The binder covers a patch of SdhE, an FAD assembly factor from Abyssibacter, made of a helix near the start of the chain, the loop that follows it and an acidic stretch further along. It is a minibinder of 93 residues.

Target sequence: MSEARMPRGRLKWLCRRGMKEHDVLFERFLALEYDQLPEAGQDAFIRLAEMDDPEVNAIFLGRMPAPDEQIRAIVDRMVQLRG

Starting binder sequence: SGRRERFLFNFYELLKKNGKGFKSFSEFKDFFKDYQNDFFRFYDLLEKMSPEAAFEKVMAGEPDMSKREKRKMRAMMKLFAKAFNAFMKDPSQ

Modelled complex:
Amino acid sequence: MSEARMPRGRLKWLCRRGMKEHDVLFERFLALEYDQLPEAGQDAFIRLAEMDDPEVNAIFLGRMPAPDEQIRAIVDRMVQLRG
Amino acid sequence: SGRRERFLFNFYELLKKNGKGFKSFSEFKDFFKDYQNDFFRFYDLLEKMSPEAAFEKVMAGEPDMSKREKRKMRAMMKLFAKAFNAFMKDPSQ
């Protein structure tokens, strides 16, 4: 029933974006906070990871709104964890 | 198996040479494990058809995979096909 969540290795690979700033944001959030999210939050992070780089970049720069409130919260938190 | 492990190490090394490497063979194997059904089906199809046709058949079995994920997989499978051809030509394999 609950094996539907994307496997960690597959998700980690989706998080390899090829732009260093984005790689850091995704990798830190995945390592530090993803496992603690409720299912809806995990699904939202996955939806963000599946988005193309131009859209993700526009969201991080504030030039485009996040598609929903859960992705917005995740994006805000990713920026806060920048390390 | 030992033959499979040797092939996987060759693929891992080819990925490193082409800017798509992993930090370690262990990390590569974690990645490969989560895609192994797609890669093994691709391997079997490469014995019968072009890499492009094989890729399309594998992706037809993944209707829920996003366009971004499929694009990343296409790049990986092109290199996988190169590793496959080199592996098949090596008489010691």
């Amino acid at each position: 029933m609950s094996e539907a969540r994307m496997p960690r290795g597959r998700l980690k690979w989706l998080c390899r974006r090829g732009m260093k700033e984005h790689d850091v944001l995704f990798e830190r959030f995945l390592a530090l906070e993803y496992d603690q999210l409720p299912e809806a939050g995990q699904d939202a992070f996955i939806r963000l990871a599946e988005m193309d780089d131009p859209e993700v970049n526009a969201i991080f720069l504030g030039r485009m709104p996040a598609p929903d409130e859960q992705i917005r919260a995740i994006v805000d938190r990713m920026v806060q964890l920048r390390g | 198996s030992g033959r499979r492990e040797r092939f996987l190490f060759n693929f891992y090394e080819l990925l490193k040479k082409n800017g798509k490497g992993f930090k370690s063979f262990s990390e590569f194997k974690d990645f490969f494990k989560d895609y192994q059904n797609d890669f093994f089906r691709f391997y079997d199809l490469l014995e019968k058809m072009s890499p492009e046709a094989a890729f399309e058949k594998v992706m037809a079995g993944e209707p829920d995979m996003s366009k971004r994920e499929k694009r990343k997989m296409r790049a990986m499978m092109k290199l996988f096909a190169k590793a496959f051809n080199a592996f098949m030509k090596d008489p010691s394999q």

Nothing here was measured in a lab: every structure and every effect on binding is a computed prediction. Each mutant is made by swapping residues in the best design so far and is compared with it.

## Positions 31 and 69

The binder's Phe31 rests against the target's Trp13, while its Glu69 forms a salt bridge with the target's Arg10 and touches Leu14. Would swapping phenylalanine 31 to serine and glutamate 69 to arginine leave binding unaffected?

No, predicted binding drops sharply, and the mutant has no reliable placement on the target. Serine gives up an aromatic surface, and arginine brings a positive charge toward the target's Arg10. Either could be responsible.

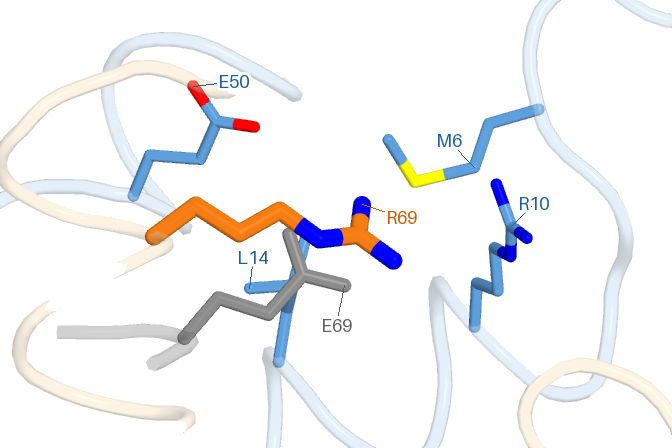
Glutamate 69 to arginine near the target's Arg10, Leu14 and Glu50, with the old side chain gray, the new one orange and target residues blue. Only one of the repeated predictions is pictured each time, with dashes for its possible hydrogen bonds; only those that persist from model to model count as bonds in the text.

## Positions 22 and 35

The binder's Phe22, in a loop, and Tyr35, in its second helix, both lean on the target's Trp13, and Tyr35 also meets Arg10. Does changing phenylalanine 22 to isoleucine and tyrosine 35 to aspartate strengthen, weaken or preserve binding?

It weakens it greatly, by this estimate, and no convincing complex forms. Losing two rings beside the tryptophan probably spoils the packing, though their shares cannot be separated.

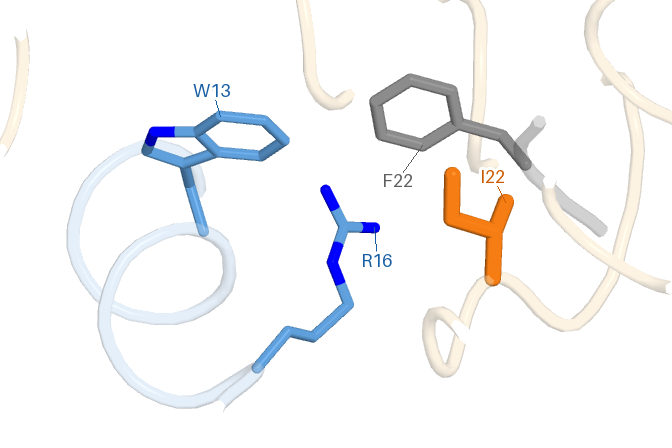
Phenylalanine 22 to isoleucine, with the target's Trp13 and Arg16.

## Positions 30 and 78

Neither the binder's Asp30, in the second helix, nor Lys78, in the fourth, keeps steady contact with the target. How does swapping aspartate 30 to glutamate and lysine 78 to asparagine change binding?

It boosts predicted binding, and this mutant becomes the best design so far. Glu30 touches the target's Gly9 and forms a salt bridge with its Lys12, while the binder's Asp34 gains contact with the target's Arg10. Asn78 stays off the interface. Glutamate's extra carbon plausibly lets the charge reach the target, but neither swap is tested alone.

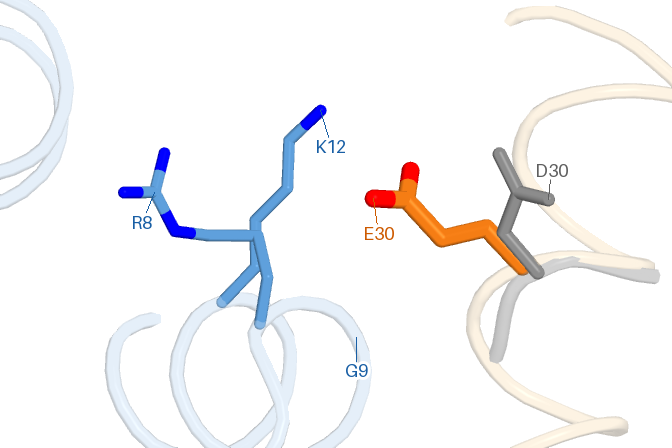
Aspartate 30 to glutamate, with the target's Arg8, Gly9 and Lys12.

## Position 66

The binder's Ser66 lies in the loop before the fourth helix, against the target's Glu50. Does serine 66 to alanine compromise recognition?

No, modelled recognition improves, and Ala66 is carried forward with Glu30 and Asn78. Alanine still touches the target's Glu50, and the binder's Arg68 now also meets the target's Asp52. A small side chain without a hydroxyl may let this region settle more snugly.

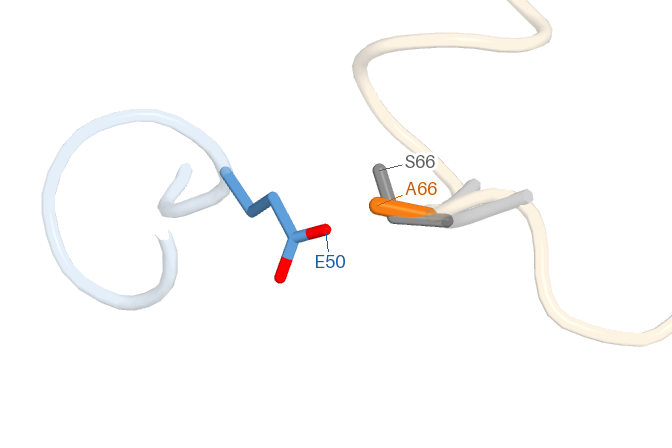
Serine 66 to alanine, beside the target's Glu50.

## Position 20

Lys20, in a binder loop, only grazes the target's Arg16. Is the binder improved by lysine 20 to glutamine?

It appears not; predicted binding hardly changes, and Lys20 stays. Glutamine makes the same faint contact. Removing a positive charge near an arginine sounds helpful, but the two probably meet too loosely for it to matter.

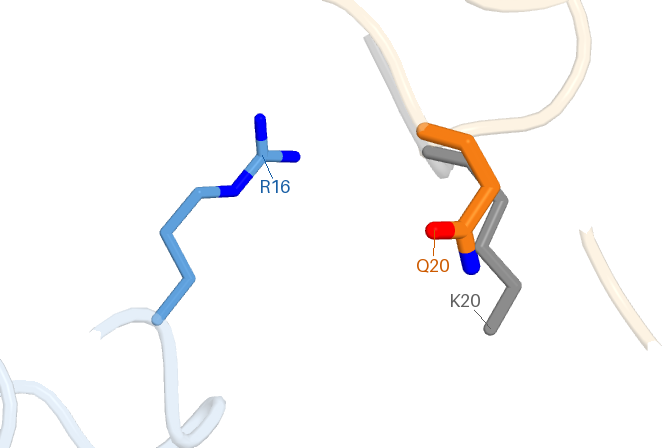
Lysine 20 to glutamine, near the target's Arg16.

## Positions 12 and 41

The binder's Tyr12, in the first helix, and Arg41, in the second, have no lasting contact with the target. Is it true that tyrosine 12 to histidine and arginine 41 to lysine would leave binding unaffected?

Yes, essentially unaffected in the prediction, and neither swap is kept. The new residues also stay clear of the target, which likely explains the indifference.

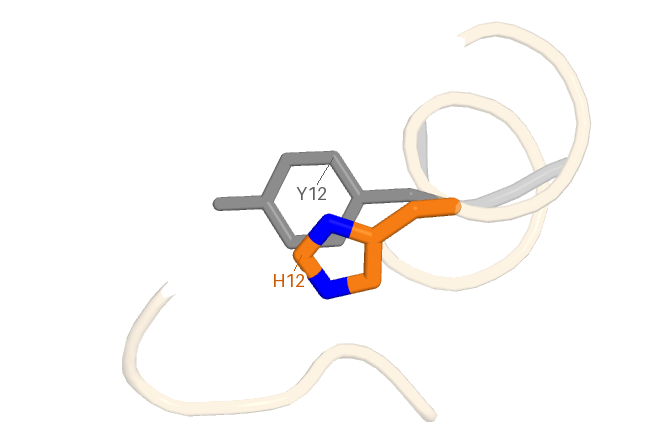
Tyrosine 12 to histidine, with no target residue close enough to draw.

## Positions 68 and 76

Arg68, in the binder's fourth helix, hydrogen-bonds to the backbone of the target's Leu14, Arg16 and Ala49. It also lies against Asp52 and, despite their shared charge, Arg17. The binder's Met76 touches the target's Trp13. Would arginine 68 to glycine with methionine 76 to isoleucine strengthen, weaken or preserve binding?

Binding weakens heavily, by this estimate, so both swaps are dropped. Gly68 merely brushes the target's Asp52, and the binder's Asp34 loses its packing on the target's Arg10. Since Ile76 still meets the tryptophan, the lost hydrogen bonds are the likelier cause, though the pair leaves this unproven.

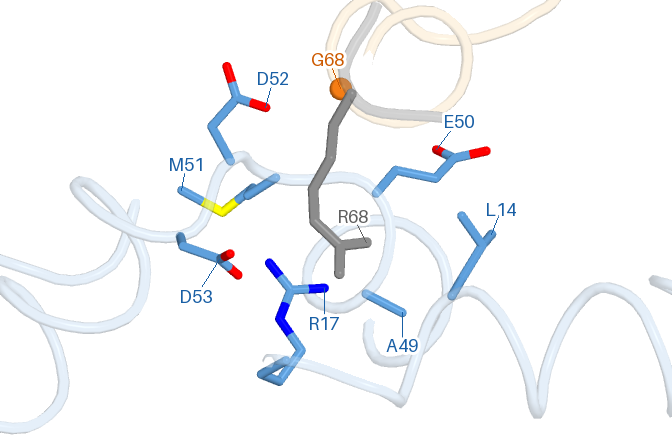
Arginine 68 to glycine, with the target's Leu14, Arg17, Ala49 and Asp52.

## Position 10

Asn10, in the binder's first helix, makes no steady contact with the target. What does asparagine 10 to valine do to binding?

It leaves predicted binding about as it is, and Asn10 remains. Valine finds no partner either, so its nonpolar surface presumably adds nothing to the interface.

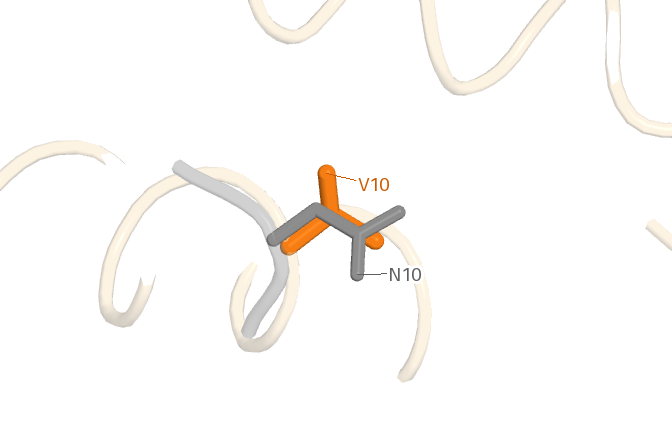
Asparagine 10 to valine, with no target residue near enough to show.

## Positions 21 and 68

The backbone of the binder's Gly21 hydrogen-bonds to the target's Arg16, and the binder's Arg68 bonds to the target's backbone. Do glycine 21 to leucine and arginine 68 to leucine compromise recognition?

Yes, predicted recognition is badly compromised. The binder sits differently, and neither leucine keeps hold of the target. Like glycine, leucine at 68 has no side-chain hydrogen-bond donors, which could explain both results there. Replacing Gly21 may also distort its loop.

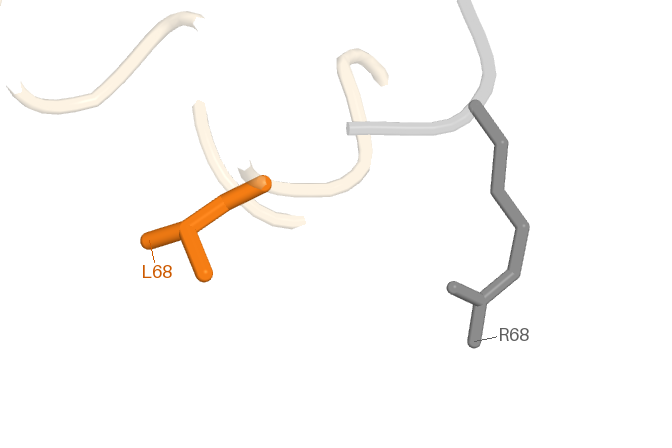
Arginine 68 to leucine, with the old binder laid onto the new pose and no target residue close enough to draw.

## Positions 31 and 69 again

The binder's Phe31 touches the target's Trp13. Its Glu69 pairs with the target's Arg10, touches Leu14 and lies near the like-charged Glu50. Is the binder improved by phenylalanine 31 to leucine and glutamate 69 to lysine?

It appears not; computed binding is far worse, with no dependable complex. Leucine is a gentler substitute than serine, but the charge at 69 is again reversed. That shared feature casts suspicion on position 69 without clearing position 31.

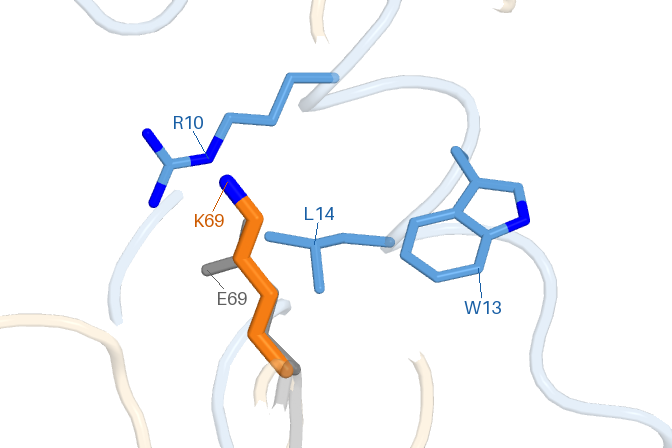
Glutamate 69 to lysine, laid onto the earlier design's pose, with the target's Arg10, Trp13 and Leu14.

## Position 84

Phe84 lies further along the binder's fourth helix, without steady target contact. Would phenylalanine 84 to lysine leave binding untouched?

Yes, the prediction is much the same, and the swap is not adopted. Lysine also misses the target, probably why so drastic a chemical change is tolerated.

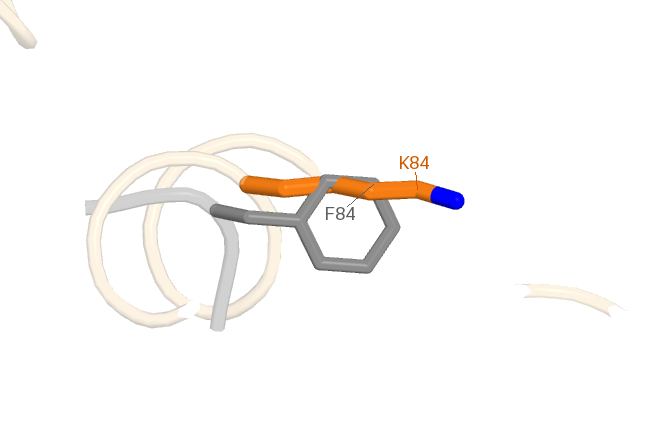
Phenylalanine 84 to lysine, with no target residue in drawing range.

## Positions 34 and 65

The binder's Asp34 sits against the target's Pro7, Gly9 and Arg10, hydrogen-bonding to the backbone of the latter two. The binder's Met65 just skims that arginine. Do aspartate 34 to glutamate and methionine 65 to tryptophan strengthen, weaken or preserve binding?

They weaken it severely, by this estimate, leaving the binder's position uncertain. Aspartate is well suited to capping the exposed backbone NH groups at the start of a helix, and glutamate may overshoot them. The bulky tryptophan could equally be crowding the interface.

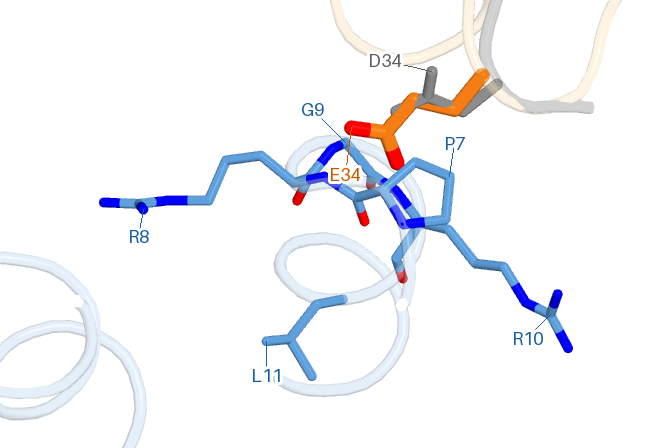
Aspartate 34 to glutamate, laid onto the earlier design's pose, with the target's Pro7, Gly9 and Arg10.

## Position 69 alone

The binder's Glu69 holds the target's Arg10 in a salt bridge and lies against Leu14. How does glutamate 69 to proline change binding?

It erodes predicted binding drastically, and no trustworthy arrangement emerges. A swap here is therefore enough on its own. Proline removes the charge but can also disturb a helix, so the cause is ambiguous.

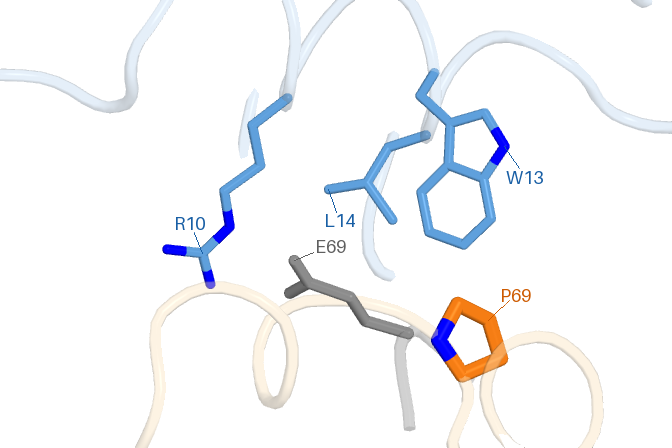
Glutamate 69 to proline, laid onto the earlier design's pose, with the target's Arg10, Trp13 and Leu14.

## Position 32

The binder's Phe32, unlike its neighbor Phe31, does not steadily touch the target. Does phenylalanine 32 to tyrosine compromise recognition?

No, modelled recognition is about the same, and Phe32 is retained. The ring is preserved, and the added hydroxyl finds no partner on the target.

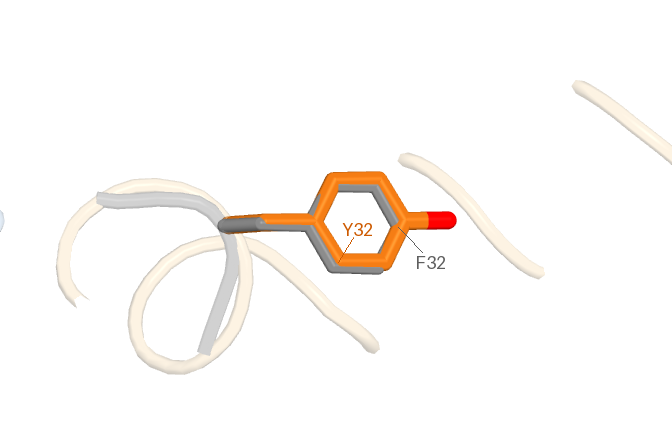
Phenylalanine 32 to tyrosine, with no target residue close enough to appear.

## Position 69 again

Besides its salt bridge to the target's Arg10, the binder's Glu69 touches the target's nonpolar Leu14. Is the binder improved by glutamate 69 to isoleucine?

It appears not; predicted binding falls steeply, again without a credible complex. Isoleucine fits a helix better than proline and might have suited the leucine. Arginine, lysine, proline and isoleucine all lack the negative charge, so the lost salt bridge is the simplest common explanation.

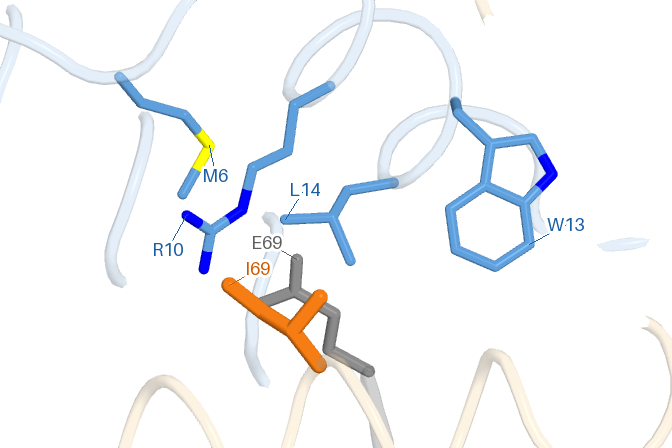
Glutamate 69 to isoleucine, laid onto the earlier design's pose, with the target's Met6, Arg10, Trp13 and Leu14.

## Position 66 again

The binder's Ala66 rests against the target's Glu50. Is it true that alanine 66 to tyrosine would leave binding unaffected?

No, binding is expected to drop a long way, and the mutant cannot be placed with confidence. With serine workable and alanine better, this spot probably has too little room for a ring.

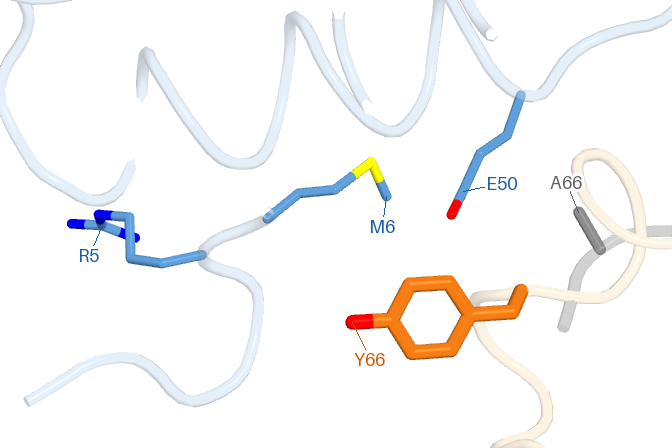
Alanine 66 to tyrosine, with the target's Arg5, Met6 and Glu50.

## What the predictions favor

The best design overall carries aspartate 30 to glutamate, serine 66 to alanine and lysine 78 to asparagine. Its interface is confidently modelled, and its predicted binding is far better than the starting binder's.

Final binder sequence: SGRRERFLFNFYELLKKNGKGFKSFSEFKEFFKDYQNDFFRFYDLLEKMSPEAAFEKVMAGEPDMAKREKRKMRAMMNLFAKAFNAFMKDPSQ

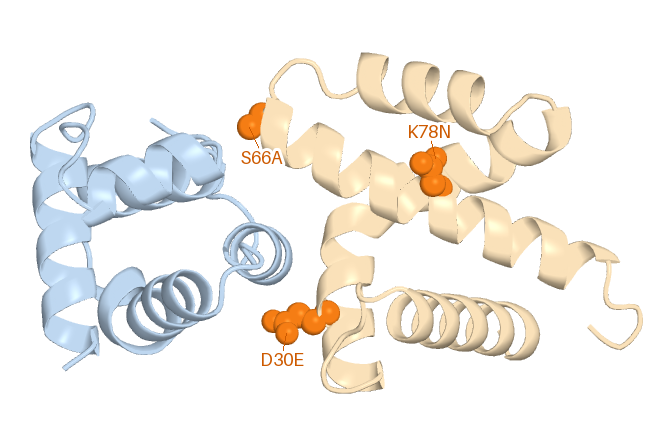
The whole final complex, with the target pale blue, the binder pale orange and the side chains that differ from the start as orange spheres.

The predictions favor surrounding the target's Trp13 with aromatic and other long side chains, supplied by the binder's Phe22, Phe31, Tyr35, Lys72, Met73 and Met76. Those that were swapped changed only in pairs, so their individual worth is uncertain.

Around this center, the target's basic helix suits acidic partners. The clearest case is the binder's Glu69, facing the target's Arg10. The binder's short Asp34 bonds to the start of that helix, and its longer Glu30 reaches the target's Gly9. In the final model, the salt bridge to the target's Lys12 comes from the binder's Glu27 rather than Glu30.

The models also favor the binder's Arg68 for bonding to the target's backbone, Gly21 beside the target's Arg16, and a small alanine at 66. The binder's Arg71 and Lys23 pair with the target's Asp52 and Glu27, respectively, though neither is tested.

By these predictions, avoid losing the acid at 69 or adding bulk at 66, and be wary of removing Arg68, lengthening Asp34 or stripping rings from around the tryptophan. The swaps tried at binder positions 10, 12, 20, 32, 41 and 84, which touch the target faintly if at all, offer little either way.